# A minibinder for a Bradyrhizobium lipocalin-like protein

The target was a lipocalin-like domain-containing protein from Bradyrhizobium.

Target sequence: MNRRTILILGLLSAALATAPSQVGLTQSNLLVGRWKLNLEKSKFTPGPPPKSQTLNFEGVGQDFKNTAETIDAQGQATKIVFMHIYDGKPHPTTGNPLFDATTYTRVDDHHVKWVRSKADKPVQTGTNEISADGKTFTVSTEGIGPNGQPISSVAVYEKQ

Starting binder: QSIIGKIEVDEDSPPAKKQMKKIEKFLKKKGVKASKKERKKLISALLVYVVLFRLENAGLAFA

The two are predicted to dock like this:
């Protein structure tokens, strides 16, 4: 592996002070850890699905850092790092031409709704769900893809 | 407050090399004029977008 290209996509941590993190195990802490994509339970339209993916969530104050490692359908390995900020407010997002802002809204301890928008118009929407036992994480997506075509997916991840 | 991400793509992998050859052929067909250095930067940026769009078609980018 002799050369890599790194493109900065939207991520910001604004907290410089050591604020106390949430102590103990809550349902919001169930996201922290490593998750593996279960292709058999997942659906991707138009696809094709990746060959594999893992997610790693780390708590950063009240927010989360997600590290996604993917082998796509062509065998290409990628690593994407992205922040989840669950405050219900739009955050400018850079590096992806499909959208320029992302909004995550916590519905309850097990459900998040999100919107990706371009010029204040929604282009993709979805939900993230953690199962009651904390062992299954499901990301559902509906919207418009890179060529203006509709996309729809249900990605099911199992806790490792 | 803005969100800044990071994506890493291994340009030396066989799938990347194959895709970059396709991109170079496409640029030549379209008559894109650029220095050798500028063309390499463009091919690398387009590779990242192609890979990102594959992930978006699967609904996986920024999940």
């Amino acid at each position: 592996m002799n050369r890599r290209t790194i493109l900065i996509l939207g991520l910001l941590s604004a907290a410089l002070a050591t604020a106390p993190s949430q102590v103990g195990l809550t349902q919001s802490n169930l996201l922290v850890g490593r998750w593996k994509l279960n292709l058999e339970k997942s659906k991707f339209t138009p696809g094709p699905p990746p060959k594999s993916q893992t997610l790693n969530f780390e708590g950063v104050g009240q927010d989360f850092k997600n590290t996604a490692e993917t082998i796509d359908a062509q065998g290409q390995a990628t690593k994407i790092v992205f922040m989840h900020i669950y405050d219900g407010k739009p955050h400018p997002t850079t590096g992806n031409p499909l959208f320029d802002a992302t909004t995550y809204t916590r519905v309850d301890d097990h459900h998040v709704k999100w919107v990706r928008s371009k010029a204040d118009k929604p282009v993709q929407t979805g939900t993230n769900e953690i199962s009651a036992d904390g062992k299954t994480f499901t990301v559902s997506t509906e919207g418009i893809g890179p060529n203006g075509q509709p996309i729809s997916s249900v990605a099911v991840y199992e806790k490792q | 407050q803005s969100i800044i991400g990071k994506i890493e793509v291994d340009e030396d992998s066989p799938p990347a090399k194959k895709q970059m050859k396709k991109i170079e052929k496409f640029l030549k067909k379209k008559g894109v004029k650029a220095s050798k250095k500028e063309r390499k930067k463009l091919i690398s940026a387009l590779l990242v977008y192609v890979v990102l769009f594959r992930l978006e078609n699967a609904g996986l980018a920024f999940a």

All structures here were modelled, and every statement about binding is a prediction drawn from the modelled interface, not a measurement.

## The N-terminal segment and second helix

With Ile3Asn, the binder was predicted to bind about as well as its parent, the starting design. Ile3, in the binder's opening loop, had rested against target Phe82 and His91. Asparagine gave up His91 but kept Phe82 and the backbone hydrogen bond to target Pro92, suggesting that a hydrophobic side chain was optional here.

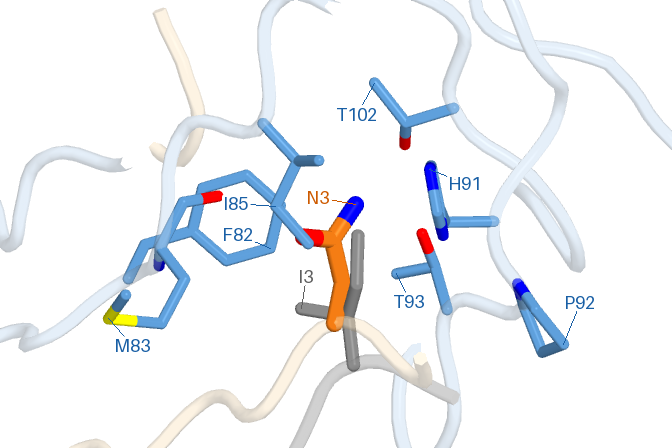
Ile3Asn near target Phe82, His91 and Pro92, with the old side chain gray, the new one orange and target residues blue. The close-ups each come from a single predicted structure, whose polar contacts are dashed; the text counts only contacts that most of the models share.

Lys6Ala left predicted binding essentially unchanged. Shortening this residue in the binder's strand removed a contact with target Ile6 but spared the backbone pairing with target Val81, which probably mattered more.

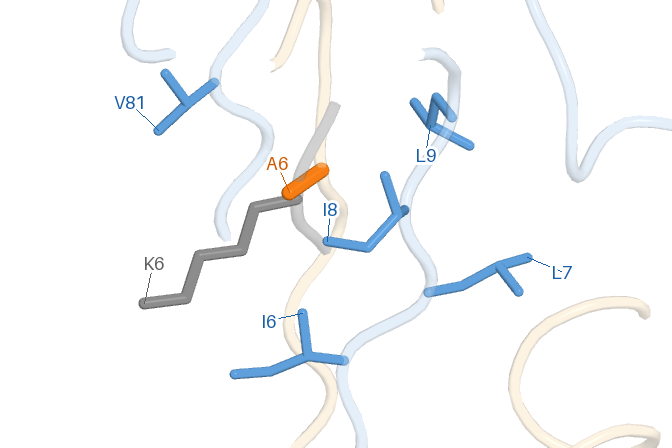
Lys6Ala beside target Ile6 and Val81.

Ile4Glu + Ala16Ser + Ser44Asp + Leu60Ile made the binder far less likely to bind, by the model. The pose shifted, and the strand lost its backbone bonds to target Val81 and Lys79. Glu4 abandoned target Gly10 and Leu11, Ser16 lost the backbone bond to target Gln76, and Asp44 found no stable partner. Ile60 retained target Pro50 but not Phe44 or Gln53. A charge replacing a hydrophobic contact at position 4 was a plausible culprit, though it was not tested alone.

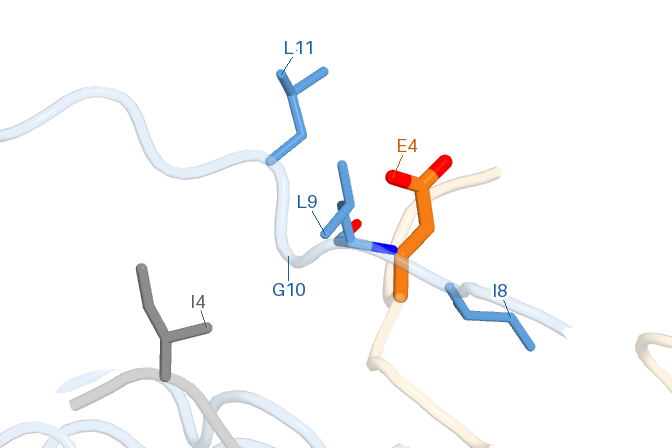
Ile4Glu near target Gly10 and Leu11, with the old binder laid onto the new pose.

For Lys6Arg, the model saw no real difference. Arginine preserved the backbone pairing and the contact with target Ile6, and also leaned on target Val81, to no evident benefit.

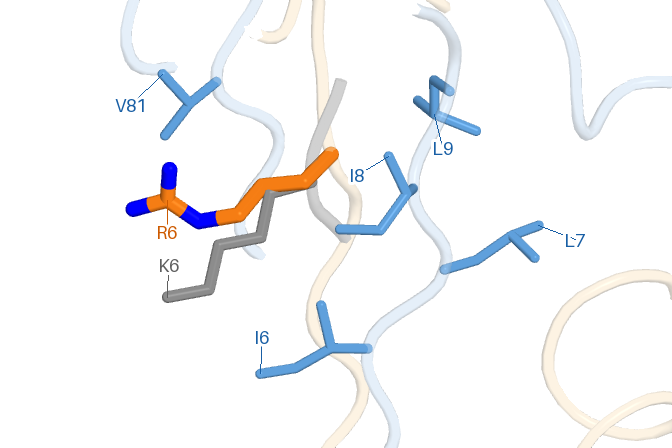
Lys6Arg beside target Ile6 and Val81.

Gln1Lys + Ala16Gly + Phe53Val + Arg54Met was predicted to bind far worse, and the model could not place it reliably. In the parent, the backbones of Gln1 and Ala16 had bonded to target His91 and Gln76. On the second helix, Phe53 had lain against target Pro97 and Pro146, and Arg54 had formed a salt bridge with target Asp72. Without a trustworthy pose, the damage could not be traced.

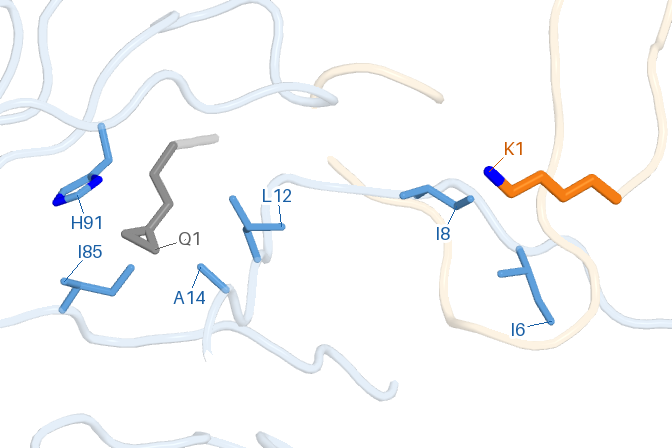
Gln1Lys near target Ile85 and His91, with the variant laid onto the earlier design's pose.

Ile3Ser + Gly5Ser + Val48Ala + Ala61Leu was less likely to bind, by the model. Ser3 lost target His91, Ala48 lost target Thr5, and Leu61 only grazed target Arg116, to which the alanine's backbone had bonded. Ser5 gained a backbone bond to target Gly10, while binder Asn57 lost one to target Gly47. Any of these changes could have contributed.

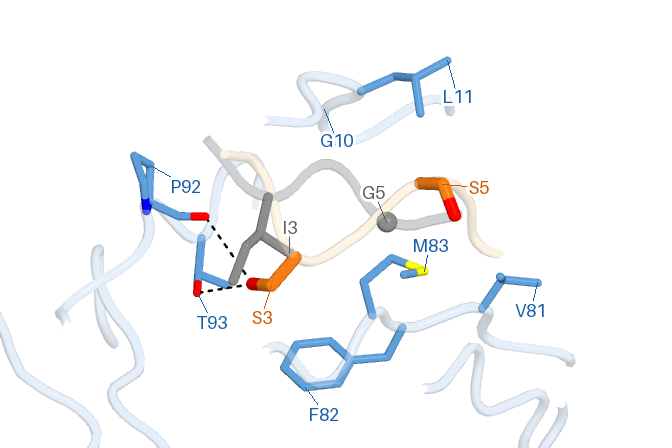
Ile3Ser and Gly5Ser near target Gly10, Phe82 and Pro92.

Val48Ala alone was predicted to bind much like the parent. The smaller helix residue again released target Thr5 while keeping Leu7, so this trimming was unlikely to explain the previous result by itself.

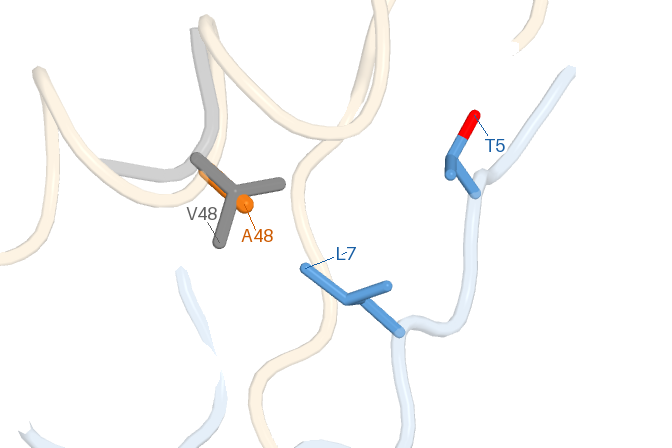
Val48Ala facing target Thr5 and Leu7.

Predicted binding worsened with Ile3Val + Glu11Gln + Ser44Ala + Leu60Pro. Val3 kept the old contacts and added target Met83, and position 44 remained marginal. Neutral Gln11 lost the salt bridge to target Arg3. Pro60 left target Phe44, Pro50 and Gln53 for Val139, Ala155 and Tyr157, and binder Ala61 lost its bond to target Arg116. Either the missing charge or the rearranged tail might have been responsible.

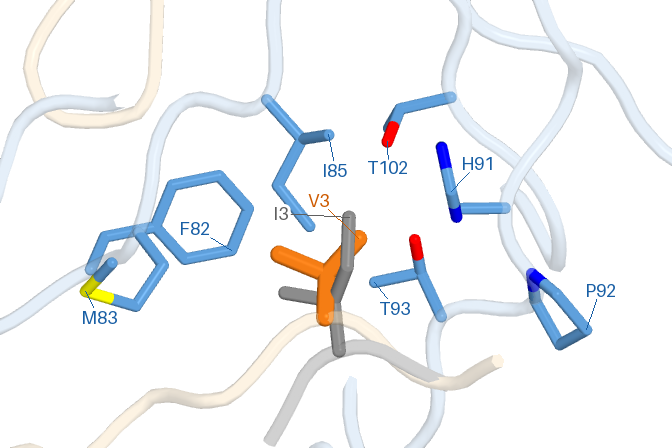
Ile3Val among target Phe82, Met83, His91 and Pro92.

Gly5Met was predicted to bind better and became the parent. Glycine had only brushed the target, whereas methionine settled among target Ile80, Phe82, Asn96 and Phe99, with a backbone bond to Thr94. Its flexible, nonpolar side chain presumably suited this largely hydrophobic patch. The binder's tail adjusted too: Phe62 ceded target Phe99, and the backbones of Gly59, Phe62 and Ala63 gained bonds to target Ser153, Asn66 and Tyr104, respectively.

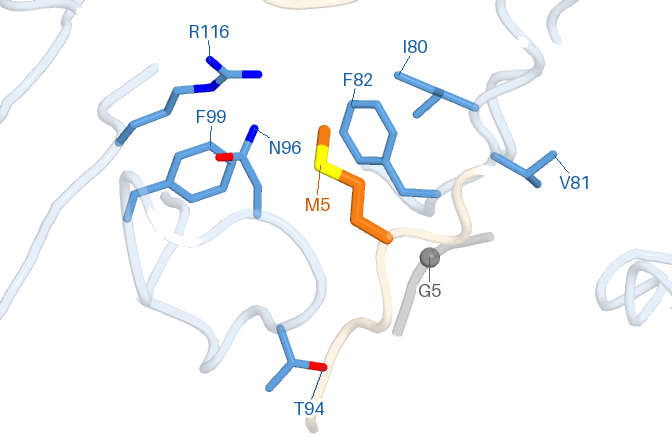
Gly5Met among target Ile80, Phe82, Asn96 and Phe99.

## The C-terminal tail and the helix leading into it

Gly59Ile left the new parent less likely to bind, by the model. This glycine, just past the second helix, had bonded through its backbone to target Ser153. Isoleucine lost that bond and merely skimmed target Phe44, Gln53, Thr70 and Ser153. A branched side chain may have hindered the turn into the tail.

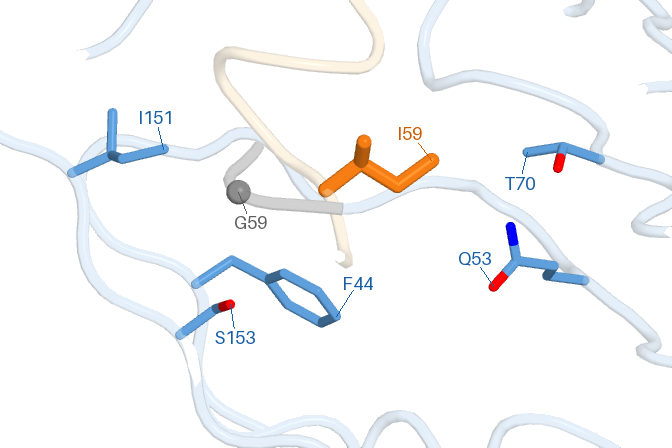
Gly59Ile near target Phe44, Gln53, Thr70 and Ser153.

Phe53Leu made little difference to predicted binding. Leucine let go of target Pro97 but stayed against Pro146, so an aromatic ring appeared unnecessary between these target loops.

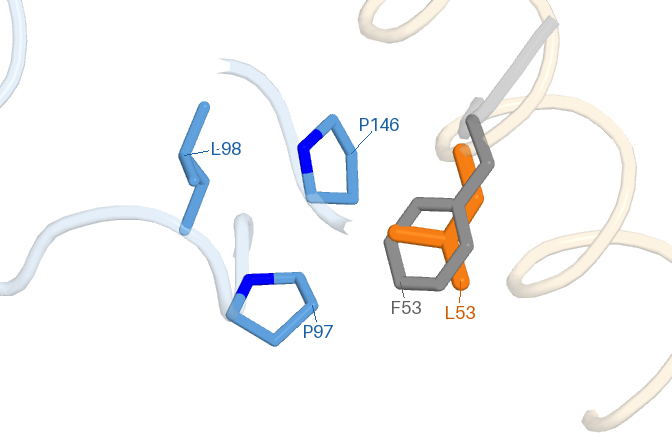
Phe53Leu near target Pro97, Leu98 and Pro146.

Ile3Asn + Asn57Ala + Leu60Ile + Ala61Pro was more likely to bind, by the model, and was carried forward as the parent. Asn3 traded contacts with target Ile85 and His91 for a hydrogen bond to the target's Met83 backbone. Ala57 kept target Pro146 but lost a bond to Gln149, and Ile60 kept target Pro50 but released Phe44. Pro61 left target Trp114 and Arg116 to nestle against Phe44, Val139 and Ala155, its backbone bonding to Gln53.

A rigid, nonpolar ring seemed well matched to that surface, but no design isolated it, and proline at position 60 had reached part of the same patch in a design predicted to bind worse. Ile3Asn alone had been neutral in the earlier parent, so the credit stayed with the combination.

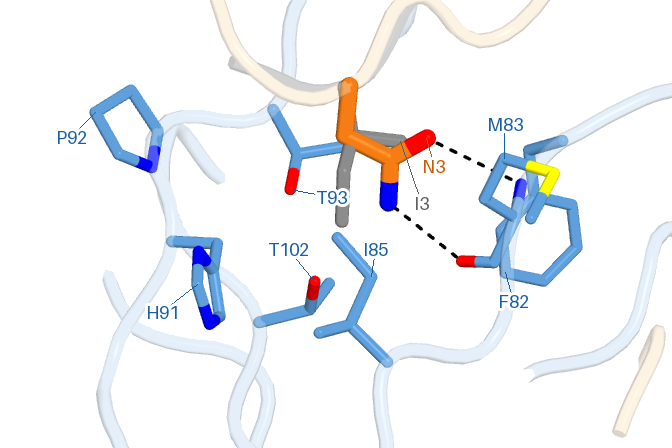
Ile3Asn near target Met83, Pro92 and Thr93.

The model made Ser2Glu + Val51Pro + Phe53Ile + Leu55Glu far less likely to bind. Glu2 reached target Thr94, Pro51 added target Thr78 to its Gln76 contact, and Ile53 kept target Pro146 but lost Asn147. Glu55 hydrogen-bonded to target Thr78, which leucine had simply touched. However, binder Glu56 lost its salt bridge to target Arg116, and binder Val9 and Asp10 let go of target Gln76. Proline may have strained the helix, or the charge at position 55 may have been costly to bury.

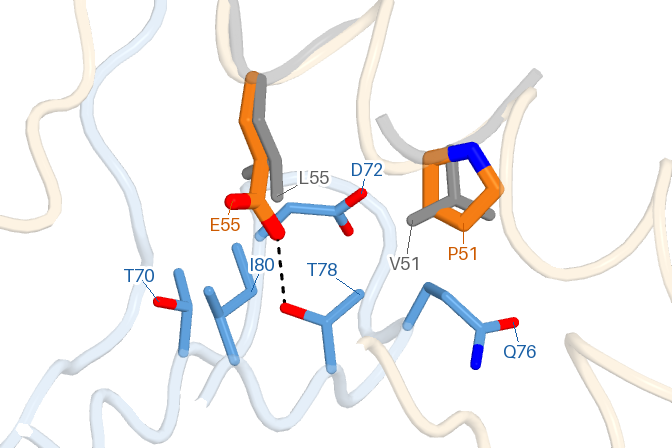
Leu55Glu and Val51Pro near target Thr70, Gln76 and Thr78.

Lys6Arg + Ala58Asp + Phe62Tyr + Ala63Thr was also predicted to bind worse. Arg6 and Asp58 preserved their backbone bonds to target Val81 and Gly47. Tyr62 bonded to target Asn96 but lost Asn66 and Ala68. Thr63 moved to target Phe82 and Arg116, abandoning Phe137 and the terminal alanine's backbone bonds to His84, Tyr104 and Asn128. The larger residues probably unseated the tail, although a cost from the new charge at position 58 could not be excluded.

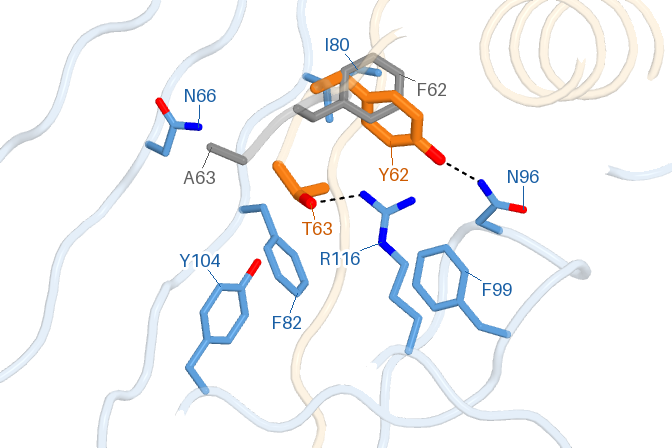
Ala63Thr and Phe62Tyr near target Asn66, Asn96, Tyr104 and Arg116.

## The helix face and strand edge

Val51Thr + Phe53Leu + Arg54Gln + Gly59Met lowered the modelled likelihood of binding. Thr51 loosened its hold on target Gln76, Leu53 exchanged target Asn147 for Leu98, and Gln54 lost the salt bridge to target Asp72. Met59 spread over target Thr141, Ile151, Ser152 and Ser153, but without glycine's backbone bond, and binder Glu56 again lost its salt bridge to target Arg116. The result echoed Gly59Ile, suggesting that bulk was unwelcome at position 59, though Met59 was not tested separately.

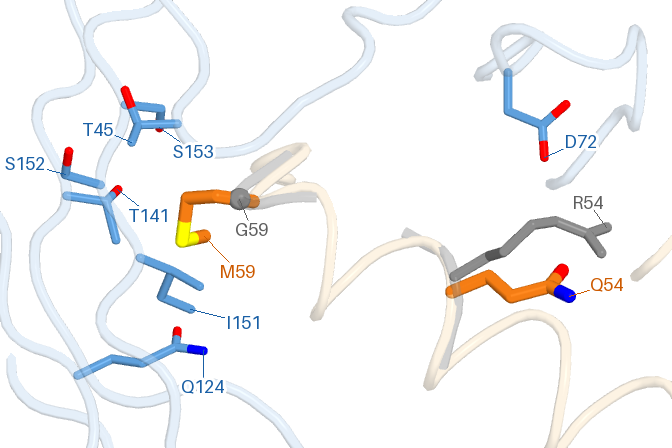
Gly59Met and Arg54Gln with target Asp72, Thr141, Ile151 and Ser153.

Arg54Leu was predicted to bind about as well as the parent. Leucine lost both the salt bridge to target Asp72 and the contact with Gln74, and gained no lasting partner. That ion pair apparently contributed little, making it a weak explanation for the previous decline.

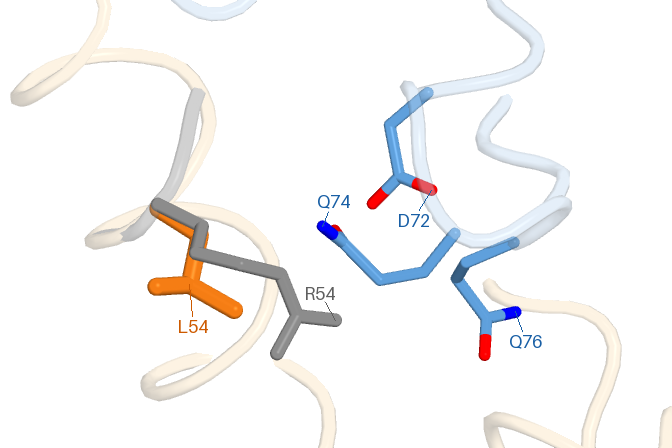
Arg54Leu near target Asp72 and Gln74.

Lys6Glu likewise left the prediction level. The backbone pairing with target Val81 survived the charge reversal, as it had survived alanine and arginine.

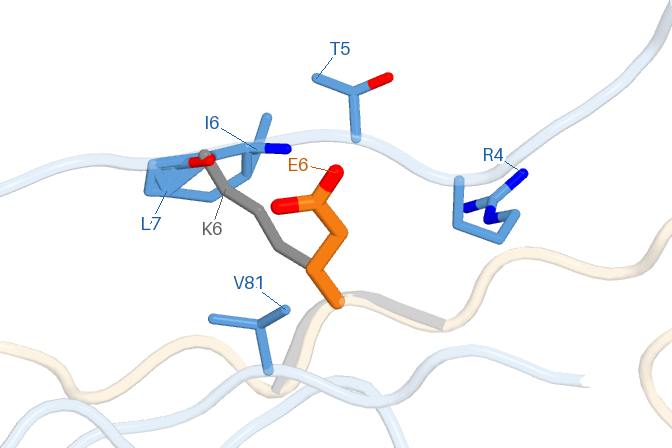
Lys6Glu near target Ile6 and Val81.

## What this target wants

The best design carried Ile3Asn + Gly5Met + Asn57Ala + Leu60Ile + Ala61Pro. It was predicted to bind far better than the start, with a confidently modelled interface.

Final binder: QSNIMKIEVDEDSPPAKKQMKKIEKFLKKKGVKASKKERKKLISALLVYVVLFRLEAAGIPFA

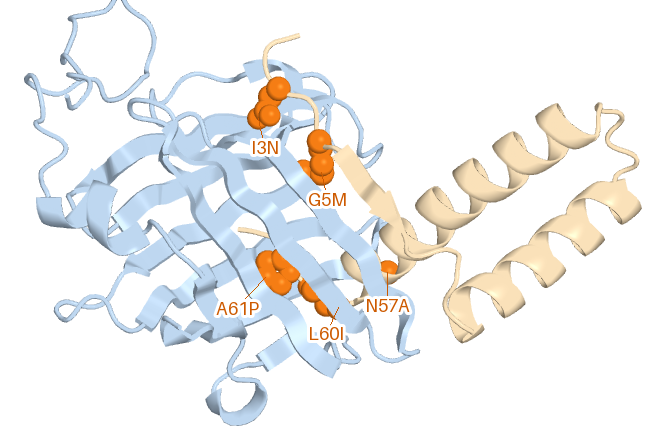
The final complex, with the target pale blue, the binder pale orange and side chains that differ from the start as orange spheres.

The predictions favored a flexible hydrophobic side chain at binder position 5, set among target Ile80, Phe82 and Phe99. Methionine there was the only replacement that improved predicted binding on its own. Next to it, they favored a strand paired with target Lys79 and Val81 through its backbone, with little preference for the side chain at position 6.

They also favored a closely fitted tail: glycine at 59, nonpolar residues at 60 and 61, phenylalanine at 62 and a small alanine at 63, with the backbone bonding to polar target groups. Pro61 against target Phe44, Val139 and Ala155 was supported only in combination with Asn3, Ala57 and Ile60. On the helix, the best design kept nonpolar residues at 51, 53 and 55, and Glu56 paired with target Arg116, while single replacements at 48, 53 and 54 were tolerated.

The clearest thing to avoid, by the model, was bulk at position 59. Combined replacements also cast suspicion on proline within the helix, acidic residues at 4 or 55, and larger residues at 62 and 63. Extra contacts were no guarantee of better predicted binding, especially when backbone hydrogen bonds were lost along the way.